Q: The target is Methylated-DNA-[protein]-cysteine S-methyltransferase DNA binding domain-containing protein, from unclassified Chloroflexota.

Target sequence: MARQRSFVEAVRAVVRDVGRGQIVSYGEVARRAGYPRAARAVGNVLANSLGLPWWRVVRANGELAAHSGEEQARRLRREGVTVRNGRCQPPGYSKSRTMRRLS

Starting minibinder: GTSEEELLIEYLYEYGKHGLAADPVVAKYAKKILALVEAGASKAEKLKVLQAFEDESDDNPDFDPKPRNQ

Folding the sequences together gives this model.
């Protein structure tokens, strides 16, 4: 049976691989999925997906979700991420190191 | 690549057909893509709409990533 990776499946795969205590921006998820200019579609995929670590995805400046931000903060803190005033550290500072993943 | 653009257009088309609750910018462009497909519009016209979606799709969304079906 042939499988084709849809946009939805590509986004889900990227988010599934974000580990405990890691954070990533919507834009970085989109880039890793192969759709670097579709960050808003990432949020829509997450809102319609079950069983993914959606709380690990934040805005590029570290801001949390407007409506679910309290729950998001609670989950991130449980994973050791500092959250203050609806904001965590901007994601991607660890991505500026020389570590590289081929995809 | 053009295949990524085609897959993203397919996503918007299918979203528009099903009308699910979502990010308002995604919903706006899904409706535009659906209308173009139903009108038999060219690939070039659909790509213009995709470009507009991408221009509005920068990293400042008003959406909530928590699943709404829970």
């Amino acid at each position: 049976m042939a499988r084709q990776r849809s946009f939805v499946e590509a986004v889900r795969a990227v988010v599934r691989d974000v580990g405990r205590g890691q954070i990533v921006s919507y834009g970085e998820v989109a880039r890793r999925a192969g759709y670097p200019r579709a960050a808003r579609a990432v949020g829509n995929v997450l809102a319609n997906s079950l069983g993914l670590p959606w709380w690990r995805v934040v805005r590029a400046n570290g801001e949390l979700a407007a409506h679910s931000g309290e729950e998001q903060a609670r989950r991130l803190r449980r994973e050791g991420v500092t959250v203050r005033n609806g904001r965590c550290q901007p994601p991607g500072y660890s991505k500026s190191r020389t570590m590289r993943r081929l995809s | 690549g053009t295949s990524e653009e085609e897959l993203l257009i397919e996503y918007l088309y299918e979203y528009g057909k099903h009308g699910l609750a979502a990010d308002p910018v995604v919903a706006k462009y899904a409706k535009k893509i659906l209308a173009l497909v139903e009108a038999g519009a060219s690939k070039a016209e659909k790509l213009k709409v995709l470009q507009a979606f991408e221009d509005e799709s920068d990293d400042n969304p008003d959406f909530d990533p928590k699943p709404r079906n829970q």

All structures and binding outcomes here are computed, not measured.

The first step makes the binder replacements L8V and D58Q. Which way does predicted affinity shift?

A: Sharply downward. Binder L8 rests against target F7, Y35 and A38, while binder D58 only grazes target A39 and R40. The variant has no reliable modelled placement. Valine may be too short for that hydrophobic patch, but the two effects cannot be separated. The starting design remains the baseline.

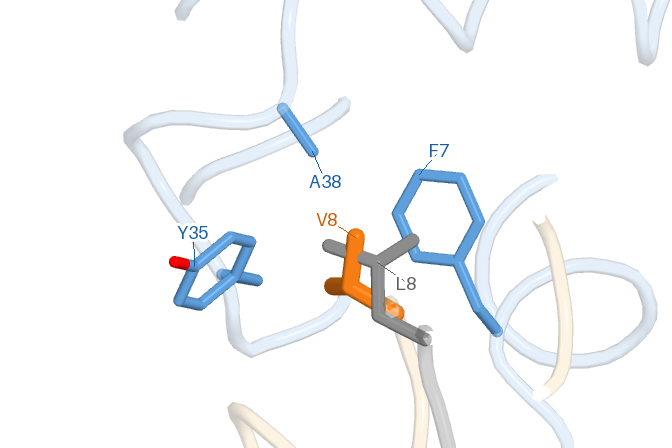
L8V beside target F7, Y35 and A38, with the old side chain gray, the new one orange and target residues blue. Only one of the repeated predictions is pictured each time, with dashes for its possible hydrogen bonds; a bond that most other predictions lack is treated as absent in the text.

Q: With L8I alone, is predicted binding stronger or weaker?

A: Much weaker, so leucine stays. Isoleucine still meets target F7, Y35 and A38. Elsewhere, binder Y11 gains contact with target A41, and binder D55 loses its salt bridge to target R37. Branching nearer the backbone may shift how the first helix sits, though the contacts hardly explain so large a drop.

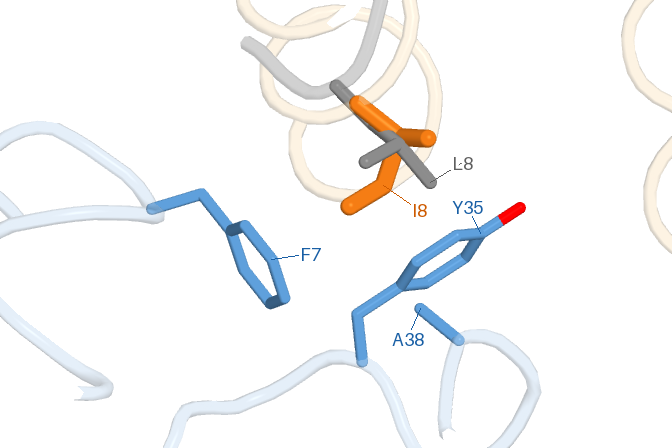
L8I with target F7, Y35 and A38.

Q: Is complex formation favoured or disfavoured by S57W?

A: Strongly disfavoured in the prediction. Binder S57, in a loop, lies against target R40 and hydrogen-bonds to the backbone of target A39 and R40. Tryptophan removes that hydroxyl and probably cannot fit so near the target's main chain. No dependable pose emerges, and serine is kept.

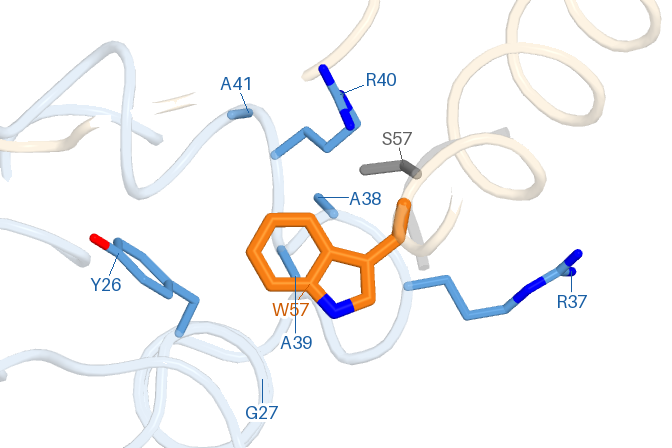
S57W laid onto the baseline pose, near target residues including A38, A39 and R40.

Q: Do L20D and P67M together sacrifice binding strength?

A: Yes, a large loss is predicted, and neither is kept. In the binder's loops, L20 has no consistent target partner, whereas P67 sits against target L50 and W54. The variant's placement is uncertain. Losing proline's rigid ring could loosen the tail, but the new charge at position 20 could also contribute.

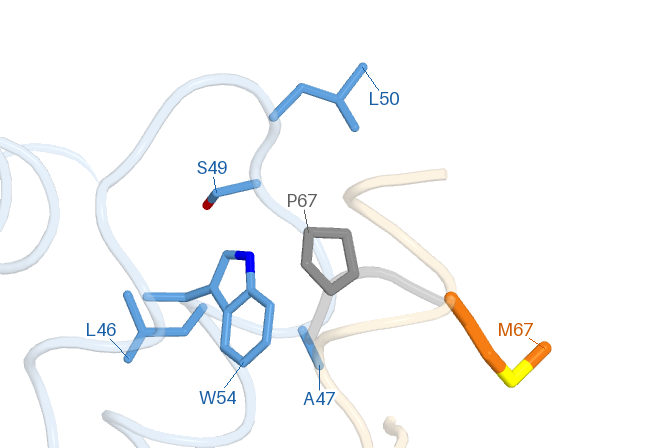
P67M laid onto the baseline pose, near target L46, A47, S49, L50 and W54.

Q: In which direction does V26Y move affinity?

A: Far downward, the model predicts. Binder V26, on the second helix, nestles against target R40 and N44. A tyrosine ring may overcrowd a space suited to a small hydrophobic group, although there is no trustworthy pose to confirm that. The baseline holds.

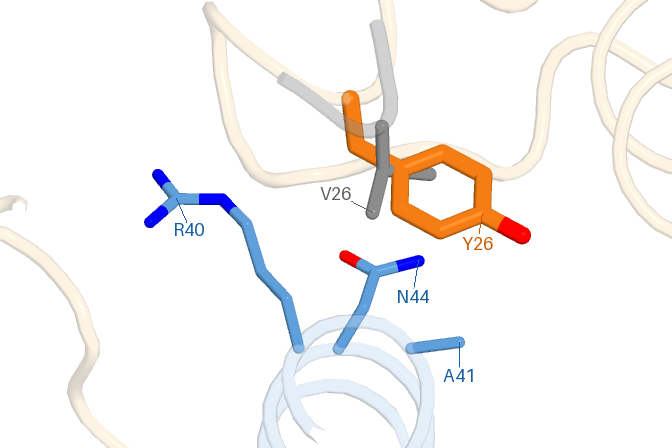
V26Y with target R40, A41 and N44.

Q: Which word fits the E4K variant's binding, stronger or weaker?

A: Stronger, as modelled. Binder E4, early in the first helix, touches target Y35. Lysine keeps that contact and also reaches target G34. Its longer chain or reversed charge may suit this target loop better. E4K joins the baseline.

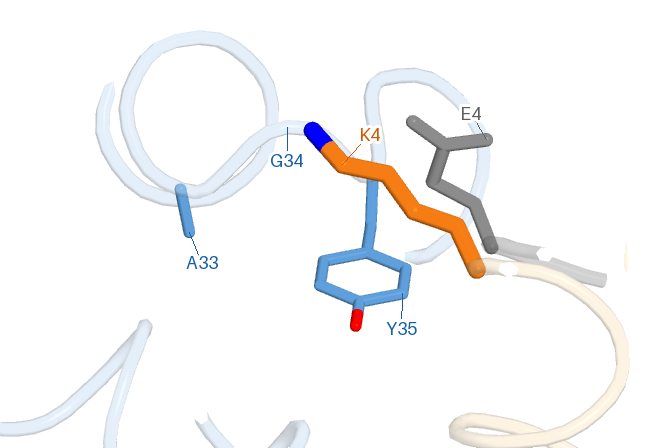
E4K with target A33, G34 and Y35.

Q: Does E54Q favour or disfavour the complex?

A: Neither; predicted formation is about the same. On the binder's third helix, glutamine still lies against target R37 but gives up glutamate's salt bridge to it. The backbone of binder A22 gains a hydrogen bond to target N44. That bridge seems dispensable, perhaps because binder D55 also pairs with the arginine. The baseline keeps E54.

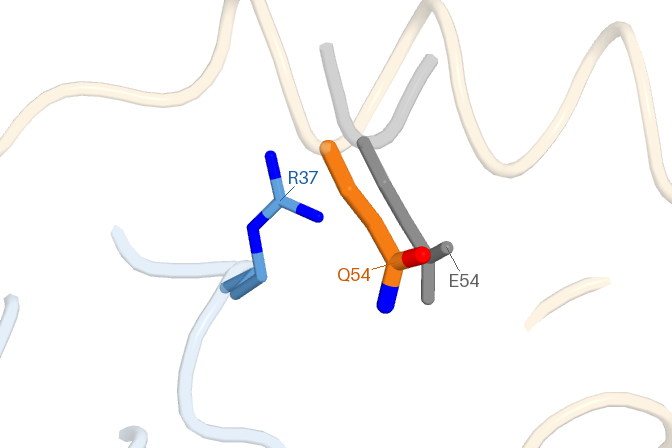
E54Q with target R37.

Q: Does F53N cost binding strength?

A: Yes, the expected cost is large. Binder F53, on the third helix, covers target A38. Small, polar asparagine probably cannot replace that hydrophobic surface, and may also support the binder's fold less well. The model cannot place this variant with confidence, and F53 stays.

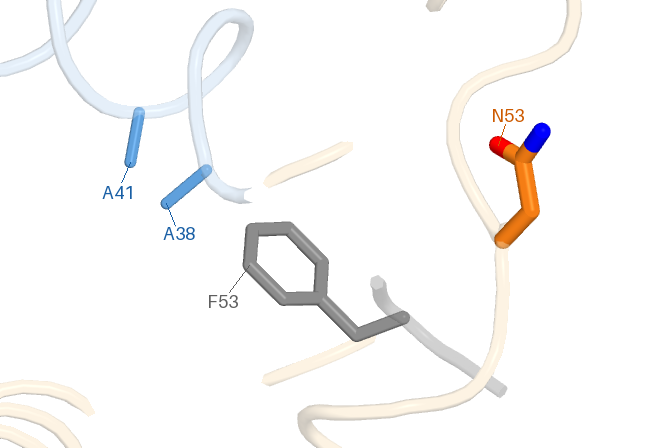
F53N laid onto the baseline pose, with target A38 and A41.

Q: Where does A22K send predicted affinity?

A: Upward. Binder A22, in a loop, only brushes target N44, whereas K22 hydrogen-bonds to it through its own backbone. Binder K4 and Y11 gain hydrogen bonds to the backbone of target G34 and A41 respectively, and binder Y15 reaches target V8, while binder V26 leaves target N44. The benefit may come from a resettled interface more than from the charge itself. A22K is carried forward with E4K.

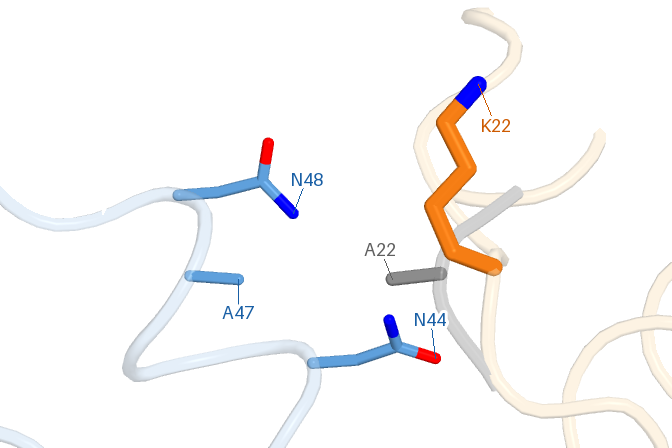
A22K with target N44, A47 and N48.

Q: Is binding stronger or weaker with S57Y plus N60E?

A: Predicted binding is far weaker, and both are dropped. Binder S57 bonds to the backbone of target A39 and R40, and the backbone of binder N60 bonds to that same arginine. Neither new residue keeps a lasting contact, and binder D59 loses its hold on target S25, Y26 and G27. As with tryptophan, bulk at position 57 may dislodge the loop, though N60E could share responsibility.

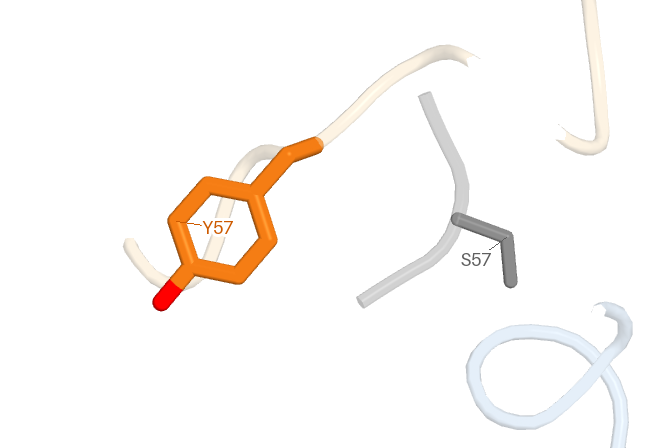
S57Y with the baseline binder laid onto the new pose and no target residues drawn.

Q: Is the complex favoured or disfavoured by N69R?

A: Neither; the prediction hardly moves. Near the binder's end, N69 skims target L50, and arginine makes fuller contact with it. Meanwhile, binder Y11 loses contact with target V45. The changes may offset each other, or contact at this edge may matter little. The baseline is unchanged.

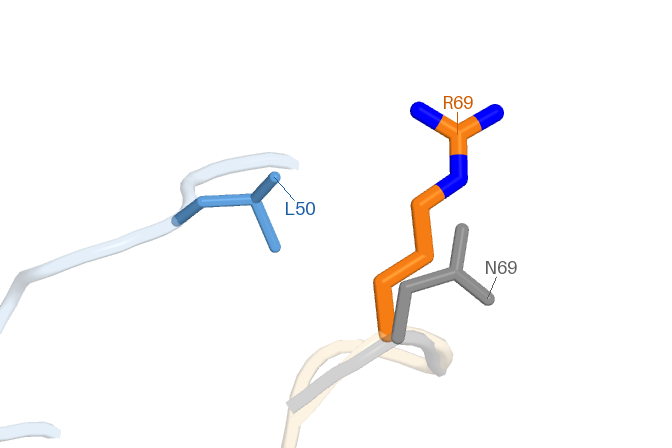
N69R with target L50.

Q: Is strength sacrificed by combining L20K and D58Y?

A: Yes, heavily, according to the model. In the current baseline, binder L20 leans on target N48 and binder D58 forms a salt bridge with target R40. Lysine merely grazes target N44, tyrosine scarcely reaches target A39 and R40, and binder F53 parts from target A38. Losing the charge pair is a plausible cause, but this step does not isolate it. Neither is kept.

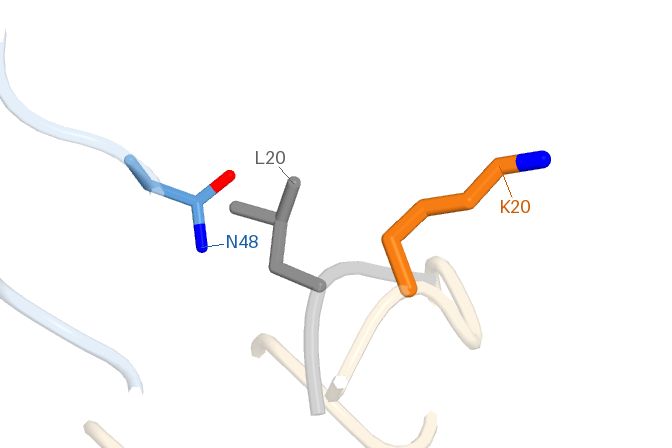
L20K with target N48.

Q: Which way do D64Q and P67Y shift affinity?

A: Downward, by prediction. Binder D64 hydrogen-bonds to both the side chain and backbone of target S68, while glutamine only brushes target H67. Binder P67 touches target A47, S49, L50 and W54, of which tyrosine retains just W54. Binder F53 and D59 also lose contacts, although binder L20 and V26 gain some with target N44. The tail seems to fit less well, and both replacements are set aside.

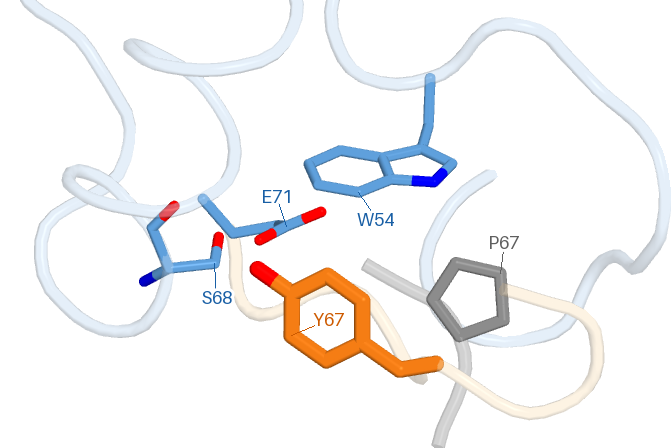
P67Y with target W54, S68 and E71, the baseline binder laid onto the new pose.

Q: And D64T on its own, stronger or weaker?

A: Weaker in the model, so aspartate stays. Threonine preserves the hydrogen bonds and packing with target S68. Binder D59 loses target G27, while binder V26 and N60 gain target N44 and R59 respectively. These contacts do not clearly explain the decline; aspartate's charge or shape may matter.

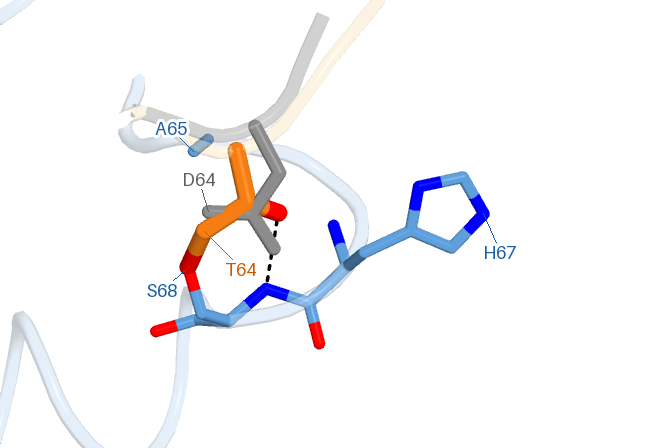
D64T with target A65, H67 and S68.

Q: Do D58F and P61M favour or disfavour complex formation?

A: They are predicted to disfavour it greatly. Phenylalanine gives up the salt bridge to target R40. Methionine keeps proline's contact with target Y26 and adds target R40, but the backbone hydrogen bond to target R59 disappears. Binder F53 again leaves target A38, among other shifts. Lost charge and a more flexible loop could each contribute. The baseline stands.

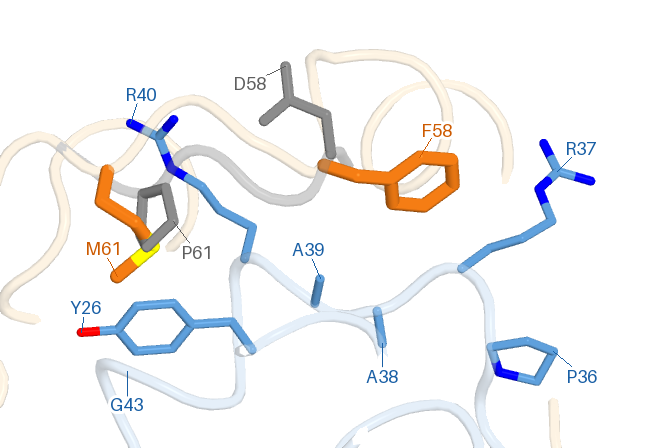
P61M and D58F among target residues including Y26, A39 and R40.

Q: Does K4Y give up binding strength?

A: Yes, modelled strength falls. Tyrosine still touches target Y35 but loses lysine's packing against target G34 and the hydrogen bond to its backbone. Binder Y11 also loses target V45, and binder E54 its bridge to target R37. Lysine's flexible, amine-tipped chain may reach that backbone better than either tyrosine or glutamate. K4 remains.

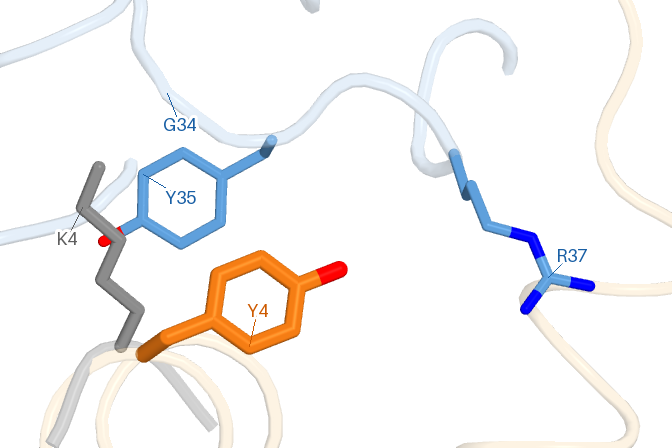
K4Y with target G34, Y35 and R37.

Q: In what direction do Y15Q and F63V take affinity?

A: Upward; it is expected to rise. On the binder's first helix, Y15 lies against target V8 and N44, whereas glutamine hydrogen-bonds to N44. In the tail, valine touches target G43 in place of phenylalanine's contacts with target N44 and A47. Binder Y11 switches its hydrogen bond from target A41 to N44, and binder K22 gains bonds to target A47 and N48, while binder P65 loses its backbone bond to target A47. Smaller side chains may make room for this polar network, but neither earns the credit alone. Both enter the baseline.

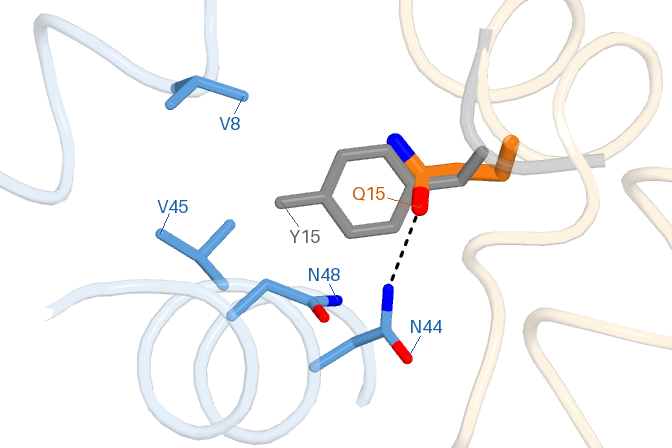
Y15Q with target V8, N44, V45 and N48.

Q: Is the Y11I variant stronger or weaker?

A: Far weaker, as computed. Binder Y11, on the first helix, spans target F7, V8, A41 and V45 and hydrogen-bonds to target N44. Isoleucine is hydrophobic but lacks both the ring's reach and the hydroxyl, which may be why no convincing pose appears. Tyrosine stays.

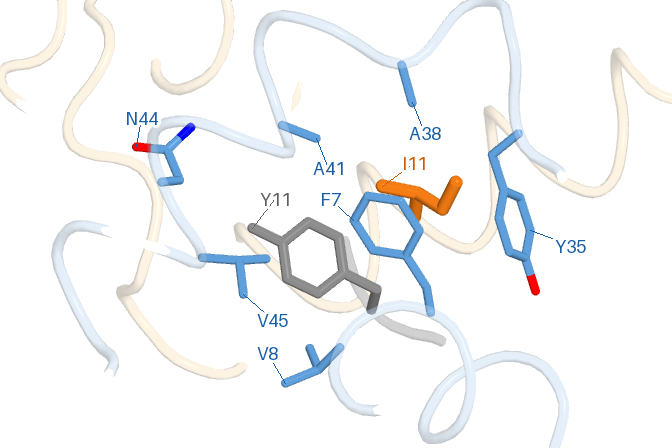
Y11I among target residues including F7, V8, A41, N44 and V45.

Q: Which design is best overall?

A: The one carrying E4K, Y15Q, A22K and F63V. Its predicted binding is far better than the starting design's, and its interface is modelled with confidence.

Final sequence: GTSKEELLIEYLYEQGKHGLAKDPVVAKYAKKILALVEAGASKAEKLKVLQAFEDESDDNPDVDPKPRNQ

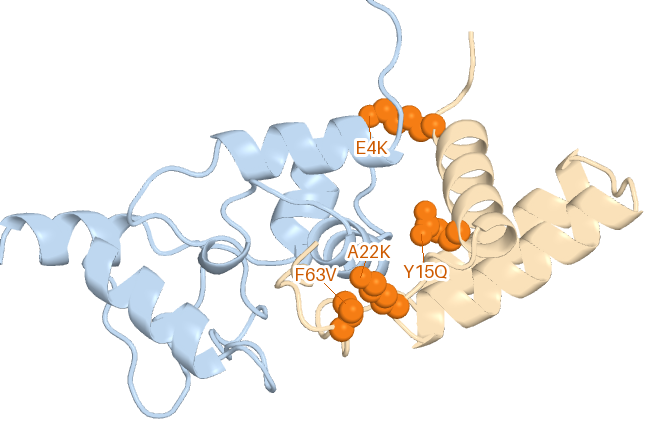
The whole final complex, with the target pale blue, the binder pale orange and side chains that differ from the start as orange spheres.

Q: What does this target want from a binder?

A: The predictions favour closely fitted hydrophobic groups: binder L8 and Y11 on the patch around target F7, and binder F53 over target A38. They prefer compact side chains beside target R40, namely binder V26 and the hydrogen-bonding S57. Lysine suits binder position 4, by target G34, and position 22, by target N44 and N48. Binder Q15 and V63 are favoured as a pair, and aspartate is preferred at position 64, against target S68. Keeping binder D58 opposite target R40, along with the prolines at 61 and 67, also looks favourable, though that evidence comes only from paired replacements.

The predictions argue against large aromatics at binder positions 26 and 57, beta-branched residues at 8 and 11, and a small polar group at 53. The replacements at 54 and 69 make little difference, so a single salt bridge or an extra contact need not change predicted binding.